Side-chain substitutions in a minibinder against a MerR-type domain protein

The target was an HTH merR-type domain-containing protein from Eubacteriales, and the sequence used may represent one domain of it.

Target sequence: MDDVLMRIGEIAAFFGVSVKALRVYEKMGILKPVKVDEKTGYRYYTADQVKQLDAILELRELGFSLLEIQKLLESIMTKEQYMEVLVHKKIMWQDKIFQAQDRIDAIDEVIEKLETSLPPVKLHELTEDERAALLNRIACLDVSLHDLHGRNILTEALWL

Starting binder, 89 residues: SRAELERRAAAAVAELARLMDAGDEAAQTRLSRELFEDEDLFLLTANKFRKQYTSPAGRRVNRVIADVYIEKMGEKKRAEKTGLGKKKN

This is the structural model for those sequences.
Amino acid sequence: MDDVLMRIGEIAAFFGVSVKALRVYEKMGILKPVKVDEKTGYRYYTADQVKQLDAILELRELGFSLLEIQKLLESIMTKEQYMEVLVHKKIMWQDKIFQAQDRIDAIDEVIEKLETSLPPVKLHELTEDERAALLNRIACLDVSLHDLHGRNILTEALWL
Amino acid sequence: SRAELERRAAAAVAELARLMDAGDEAAQTRLSRELFEDEDLFLLTANKFRKQYTSPAGRRVNRVIADVYIEKMGEKKRAEKTGLGKKKN
Repeated sequence: MDDVLMRIGEIAAFFGVSVKALRVYEKMGILKPVKVDEKTGYRYYTADQVKQLDAILELRELGFSLLEIQKLLESIMTKEQYMEVLVHKKIMWQDKIFQAQDRIDAIDEVIEKLETSLPPVKLHELTEDERAALLNRIACLDVSLHDLHGRNILTEALWL
Repeated sequence: SRAELERRAAAAVAELARLMDAGDEAAQTRLSRELFEDEDLFLLTANKFRKQYTSPAGRRVNRVIADVYIEKMGEKKRAEKTGLGKKKN
């Protein structure tokens, strides 16, 4: 077990990452091969480094950039310092949830306006001016009546 | 038979997910070892599971799968060294 060395291609295949990505990690000092064969140029990694790569990819999935991961690996951190880093990342994701909820609420408002404003008639039965007037009542569009391109696109989408 | 490989991988992912919910690491190990009999199936299953199950419980299964990969690749490499060492008598 201690002498198991895995080639870069074997690690790349297992994790579903490119060899190029692993070379970036090497260049940044995030994960350096334990050995580079002088004759073949093949890079080799230990079993512990396979587990370290798993942790690196987990941090990427949590939203950490490669630069943030590099800094984490260079630092000697207490448990409390590491927990604080995770709390700040959690706050970042909570902010994204609030922003996404705001967008959902705005979409719901547009849907409600469409449901209360549109008659049960197909838009193709309206004149071009009537369709443009209807689209201008929809709160999500800020289009001039002189710019018919935007009106035509949305009109087609509304009847799809 | 890429389509067959995909179907087998999907079934294996579903079974790993069931074993994840059960917390049965011994069964996860056994299944992972069985999957390695077809290395393409093993790799495809591992990649699909990792992408689909990102929870802490899923990460624990990923560690079981990685341990099996290290075990099996180590056995394969040792067998290759033994074969090379025996070629001359």

The site on the target comprised the helical residues Glu10, Ala13, Phe14, Phe15, Ala47, Val50, Lys51, Asp54, Leu57, Glu58, Glu61 and Leu62, and the loop residues Met1, Val4, Leu5, Met6, Arg7 and Gly16. The binder faced it mainly with helices 3 and 4. All structures and effects described here were computed, not measured. Each step was compared with the baseline, the best design up to that point, and all substitutions were in the binder.

Step 1. Arg50→Ser/Lys77→Glu gave a large predicted loss. Arg50, in helix 3, had hydrogen-bonded to the backbone of target Phe14 and Phe15 and packed against Phe15. Lys77, in helix 4, had formed a salt bridge with target Glu10 while lying near Arg7. Serine lacks arginine's reach and glutamate could repel Glu10, but the variant could not be placed reliably on the target, and the two effects were not separable.

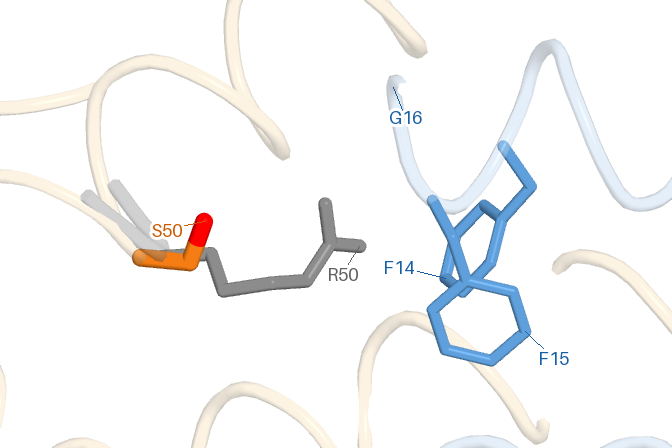
Arg50→Ser, laid onto the earlier design's pose near target Phe14, Phe15 and Gly16, with the old side chain gray, the new one orange and target residues blue. Dashes in these pictures mark polar contacts in a single prediction; the discussion ignores those that don't recur across predictions.

Step 2. Phe42→Leu/Met73→Phe came out far behind in the prediction, with no dependable binding arrangement. Phe42, in helix 3, had rested against target Phe14, and Met73, in helix 4, against target Met6 and Glu10. Both positions stayed hydrophobic, which suggested that shape mattered at one or both.

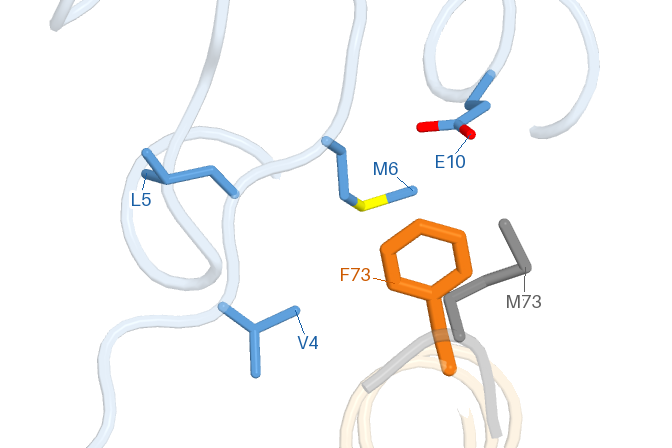
Met73→Phe beside target Val4, Leu5, Met6 and Glu10.

Step 3. Phe42→Leu alone was predicted to impair binding severely, again leaving the binder's position uncertain. Leucine probably could not reproduce the broad, flat surface that the ring had offered target Phe14. This substitution was enough to account for the previous result, so the effect of Phe73 remained unknown.

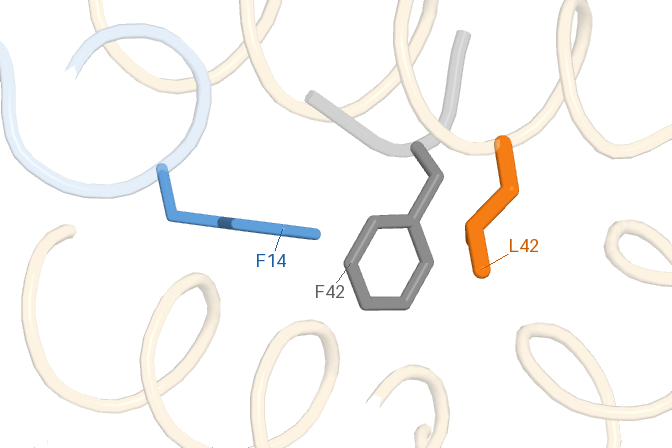
Phe42→Leu beside target Phe14.

Step 4. Arg50→Trp underperformed by a wide margin in silico and yielded no trustworthy complex. Tryptophan is large, but rigid and uncharged. It was probably a poor replacement for a flexible side chain that could both lie along target Phe15 and donate hydrogen bonds to the nearby backbone.

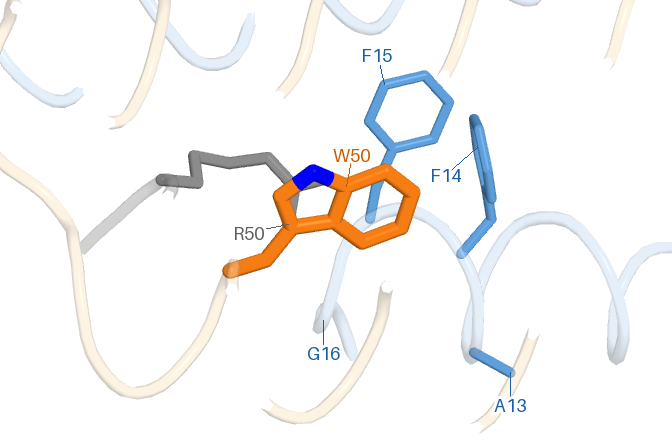
Arg50→Trp near target Ala13, Phe14, Phe15 and Gly16.

Step 5. Ala66→Asp/Tyr69→Val was expected to hurt greatly, and no clear placement emerged. Both helix 4 residues had packed against target Phe14, and Tyr69 had also touched Met6 and hydrogen-bonded to the Glu10 backbone. A charge beside the target's ring and the shrinking of a large aromatic side chain were both plausible causes.

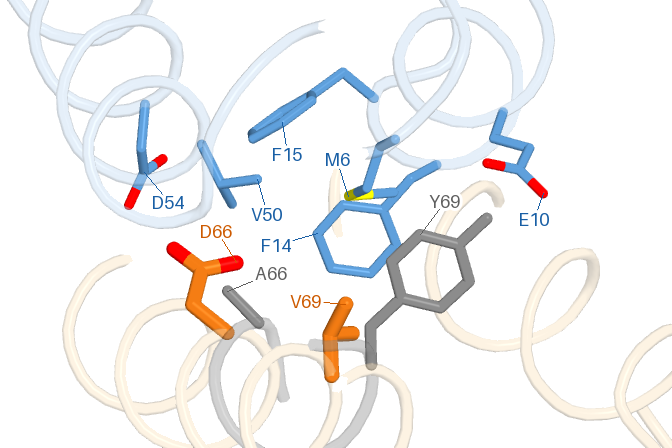
Ala66→Asp/Tyr69→Val among target Met6, Glu10, Phe14, Phe15, Val50 and Asp54.

Step 6. Ile65→Met/Met73→Arg produced a large predicted loss, without a convincing model of the complex. Ile65, in helix 4, had contacted target Phe14, while Met73 had lain against Met6 and Glu10. Arginine might in principle have paired with Glu10, but it also brought charge next to the nonpolar Met6. Neither substitution could be singled out.

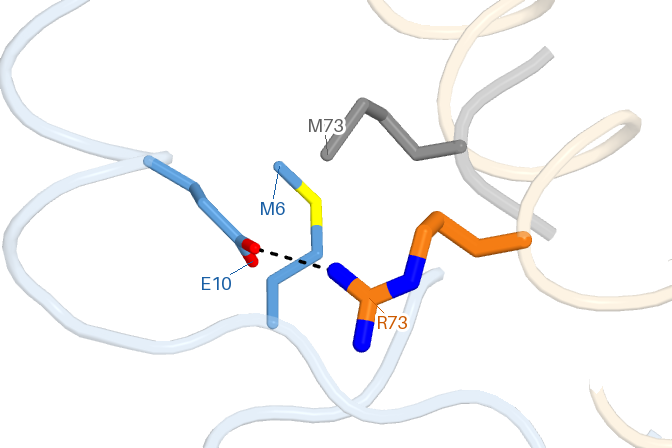
Met73→Arg beside target Met6 and Glu10.

Step 7. Tyr69→Phe was predicted to improve binding and was carried into the baseline. The ring still packed against target Met6 and Phe14, while the hydrogen bond to the Glu10 backbone disappeared. That bond was evidently dispensable. A partly buried hydroxyl may have cost more in shed water than it returned, making a purely nonpolar ring the better match.

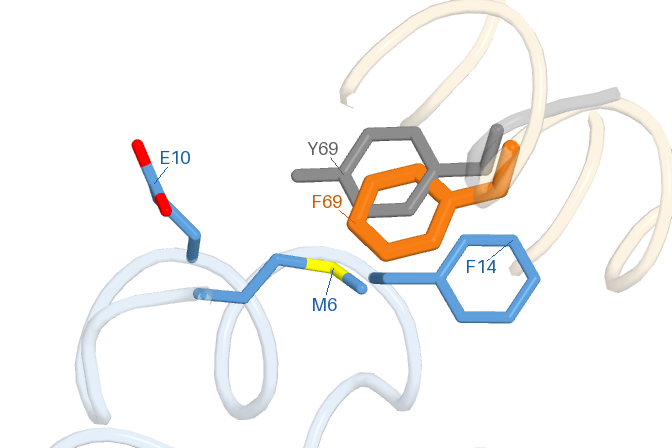
Tyr69→Phe beside target Met6, Glu10 and Phe14.

Step 8. Glu75→Ile left the prediction essentially unchanged and was not retained. Neither side chain at this helix 4 position made a persistent contact with the target, so the added hydrophobic surface apparently had nothing to engage.

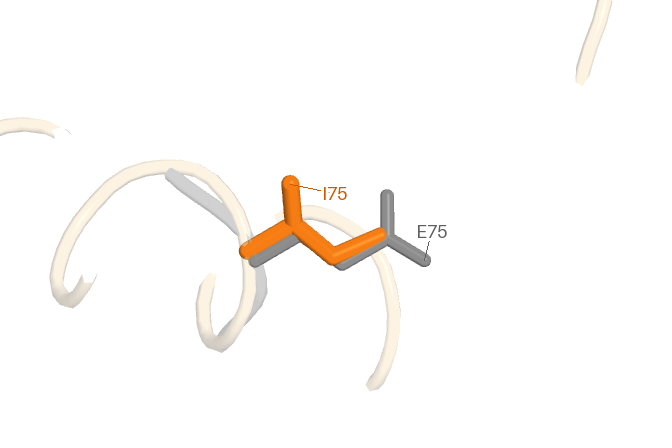
Glu75→Ile, with no target residue close enough to be drawn.

Step 9. Ile70→Val/Met73→Glu fell far behind the baseline in the prediction. Ile70, in helix 4, had packed against target Ala47, Val50 and Lys51, whereas valine kept Ala47 and Val50 and exchanged Lys51 for Met6. Glu73 still touched target Met6 but placed its negative charge close to Glu10. Binder Lys77 also gained contact with target Val4, and binder Ala46 lost contact with Phe14. Charge repulsion was a likely contributor, although the smaller valine may have shared responsibility.

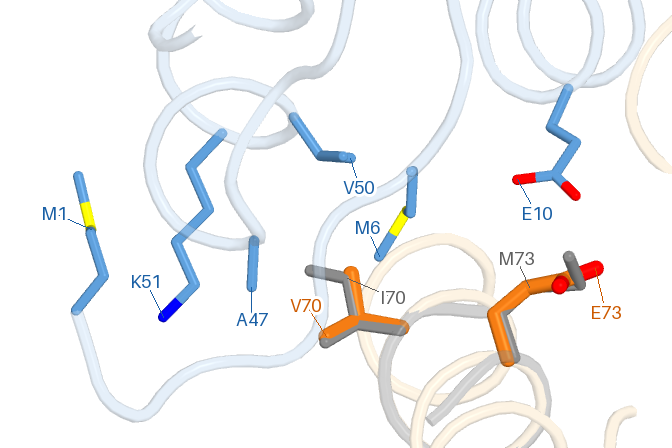
Ile70→Val/Met73→Glu among target Met1, Met6, Glu10, Ala47, Val50 and Lys51.

Step 10. Phe42→Lys/Lys77→Arg was expected to hurt severely, and the way the chains met became uncertain. In this baseline, Lys77 had packed against target Leu5 and Met6 as well as pairing with Glu10, and arginine preserved its charge. Lys42 removed the ring facing target Phe14. Given step 3, that was the likelier cause, though it was not isolated here.

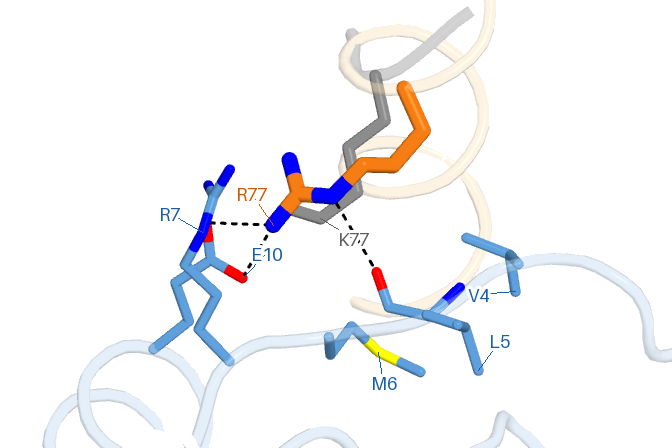
Lys77→Arg near target Val4, Leu5, Met6, Arg7 and Glu10.

Step 11. Phe69→Leu led to a large predicted loss. Leucine still touched target Met6 and Phe14, but binder Arg50 lost its hydrogen bond to the Phe15 backbone, and binder Lys77 no longer packed against Leu5 and Met6. A new salt bridge between binder Asp67 and target Lys51 did not compensate. The ring may have helped seat the binder so that these other contacts could form.

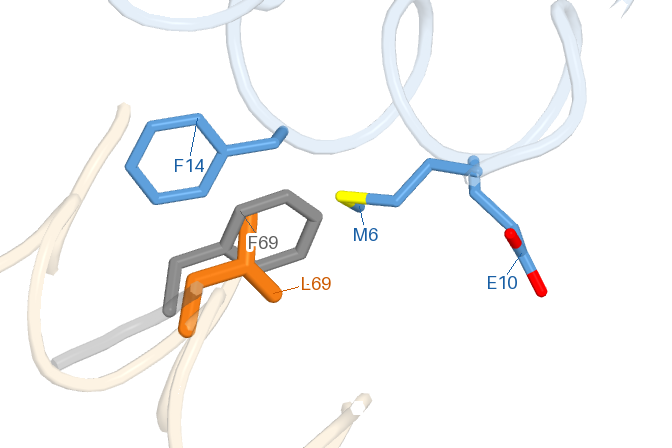
Phe69→Leu beside target Met6, Glu10 and Phe14.

Step 12. Ala46→His/Arg59→Phe outperformed the baseline in silico, and both substitutions were carried forward. In helix 3, Ala46 had touched only target Phe14, whereas histidine packed against Phe14 and Phe15 and hydrogen-bonded to the Phe14 backbone. In helix 4, Phe59 gave up arginine's salt bridge with target Glu58, kept the packing against Glu58 and Leu62, and added Glu61. Binder Arg50 released the backbone of Phe14 and Phe15, instead packing against target Leu57 and forming a salt bridge and a backbone hydrogen bond with Asp54. Histidine appeared to take over part of Arg50's former role, but the gain could not be assigned to either substitution.

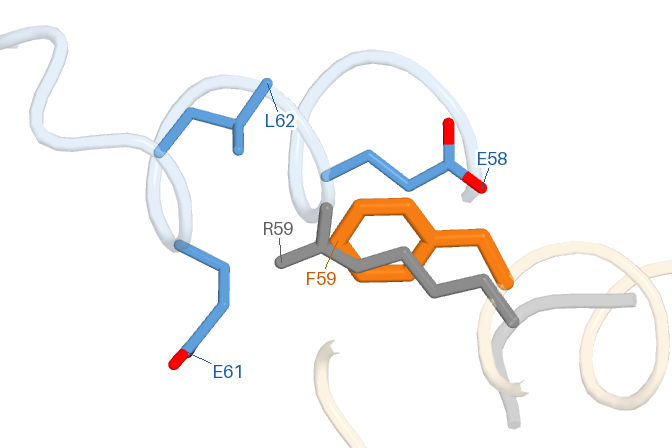
Arg59→Phe beside target Glu58, Glu61 and Leu62.

Step 13. Phe59→Lys/Asp67→Trp was predicted to impair binding. Lys59 formed a salt bridge with target Glu61 and still packed against Glu58, but no longer reached Leu62. In helix 4, Trp67 replaced aspartate's salt bridge to target Lys51 with packing alone. Binder His46 also lost target Phe15, and Arg50 lost its bond to the Asp54 backbone. The new ion pair seemed insufficient to offset these combined changes.

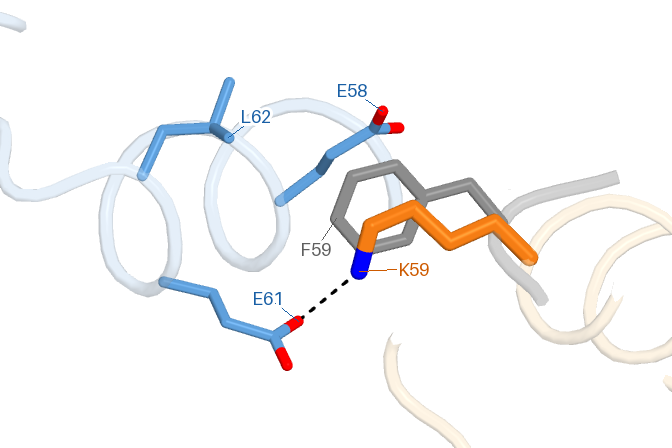
Phe59→Lys beside target Glu58, Glu61 and Leu62.

Step 14. Ala66→Glu/Phe69→Met underperformed heavily in silico. Where alanine had touched only target Phe14, glutamate also reached Val50, Lys51 and Asp54, bringing its charge close to that of Asp54. Met69 kept the contacts with Met6 and Phe14. Binder His46 lost target Phe15, and Arg50's bond to the Asp54 backbone broke. The wider contact at position 66 may therefore have reflected crowding more than a good fit.

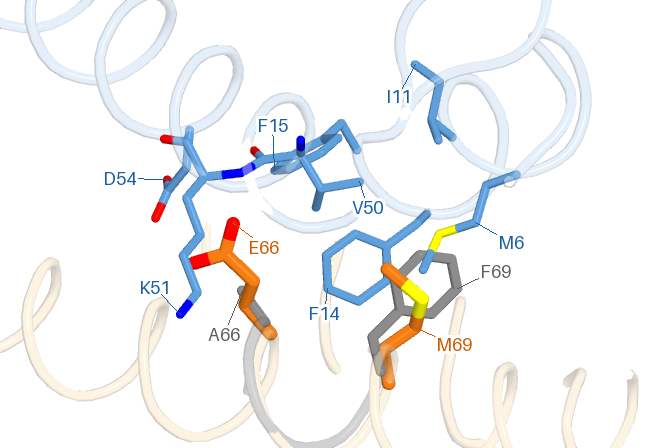
Ala66→Glu/Phe69→Met among target Met6, Ile11, Phe14, Phe15, Val50, Lys51 and Asp54.

Step 15. Phe69→Met alone gave a predicted loss, though a smaller one than the preceding pair. Methionine contacted target Met6 and Phe14 and additionally Val50, while binder His46 again lost target Phe15. A flexible chain apparently replaced the rigid ring imperfectly. The comparison also implied that Glu66 had done harm of its own in step 14.

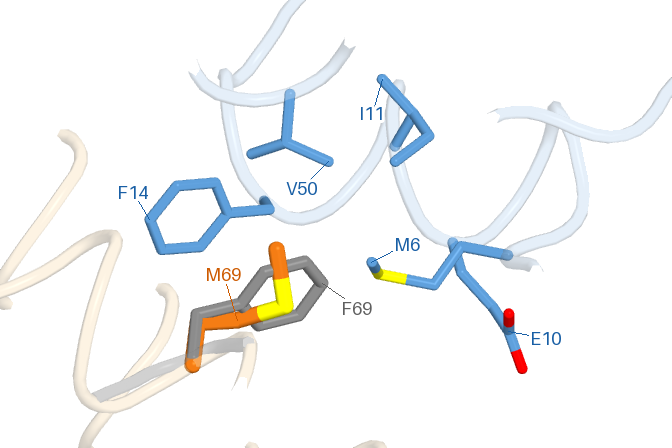
Phe69→Met among target Met6, Glu10, Ile11, Phe14 and Val50.

Step 16. Phe69→Ile came out far behind in the prediction. Isoleucine touched target Phe15 as well as Met6 and Phe14, and binder Phe36 and Met73 gained contact with Phe14. However, binder His46 stopped packing against Phe14, and the hydrogen bonds from binder Asn47 to the Ala13 backbone and from Arg50 to the Asp54 backbone were lost. The branched side chain seemed to rearrange the packing around target Phe14 at the expense of helix 3.

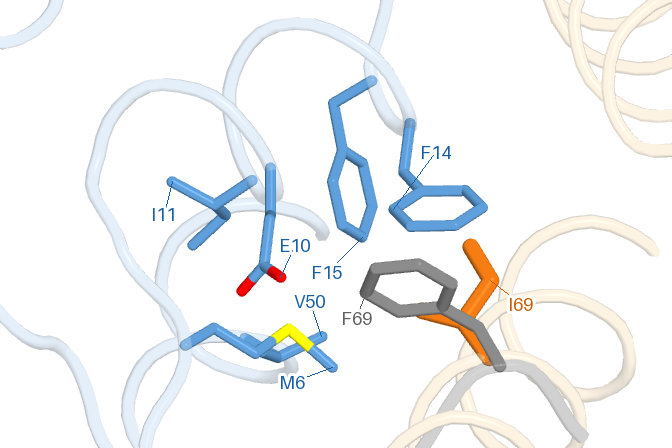
Phe69→Ile among target Met6, Glu10, Ile11, Phe14, Phe15 and Val50.

Step 17. Ile65→Arg was expected to hurt. Isoleucine had packed against target Phe14, which arginine only grazed. Binder His46 lost both its bond to the Phe14 backbone and its contact with Phe15, and Arg50 lost its bond to the Asp54 backbone. A compact nonpolar side chain here probably helped hold the surrounding contacts in place.

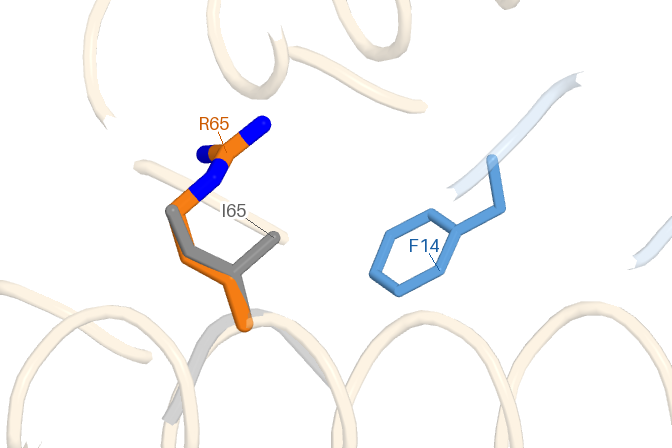
Ile65→Arg beside target Phe14.

Step 18. Lys77→Asn made no appreciable difference to the prediction and was not adopted. Lysine's salt bridge with target Glu10 and its packing against Leu5 and Met6 gave way to a hydrogen bond with the Leu5 backbone. That bond, together with relief from the like charge of target Arg7, may have balanced what was lost.

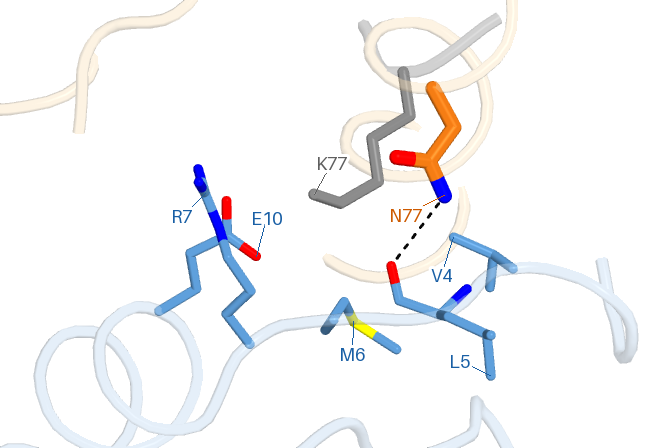
Lys77→Asn near target Val4, Leu5, Met6, Arg7 and Glu10.

The best design overall was the baseline established in step 12, carrying Ala46→His/Arg59→Phe/Tyr69→Phe. It far outperformed the starting binder in silico, and its interface was predicted with confidence.

Final binder sequence: SRAELERRAAAAVAELARLMDAGDEAAQTRLSRELFEDEDLFLLTHNKFRKQYTSPAGFRVNRVIADVFIEKMGEKKRAEKTGLGKKKN

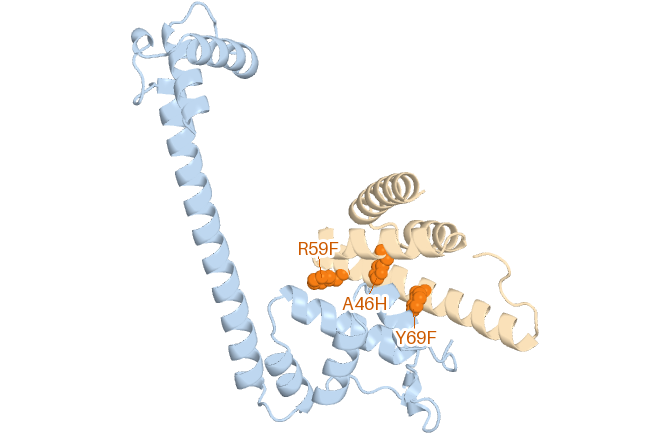
The whole final complex, with the target pale blue, the binder pale orange and the side chains that differ from the start shown as orange spheres.

Taken together, the predictions favored a closely fitted, largely nonpolar surround for target Phe14, supplied by binder Phe42, Leu43, His46, Ile65, Ala66 and Phe69. Aromatic rings were preferred at 42 and 69, where phenylalanine did better than tyrosine at 69 and every nonaromatic replacement tried at either position accompanied a loss. Isoleucine suited position 65 and a small, uncharged residue suited 66. Binder Ile70 and Met73 extended this surface toward target Ala47, Val50 and Met6, although neither was varied alone.

Around that core, the predictions favored a long, positively charged arginine at binder position 50, which in the final design paired with target Asp54. They also favored, as a pair, His46 at target Phe14 and Phe15 with Phe59 across Glu58, Glu61 and Leu62. Binder Asn47 bonded to the backbone of target Ala13 and Gly16, and Asp67 paired with Lys51. Positions 75 and 77 tolerated the single substitutions tried. The changes to avoid were removing the core rings, introducing charge next to target Phe14, and placing acidic side chains near target Asp54 or, less certainly, Glu10.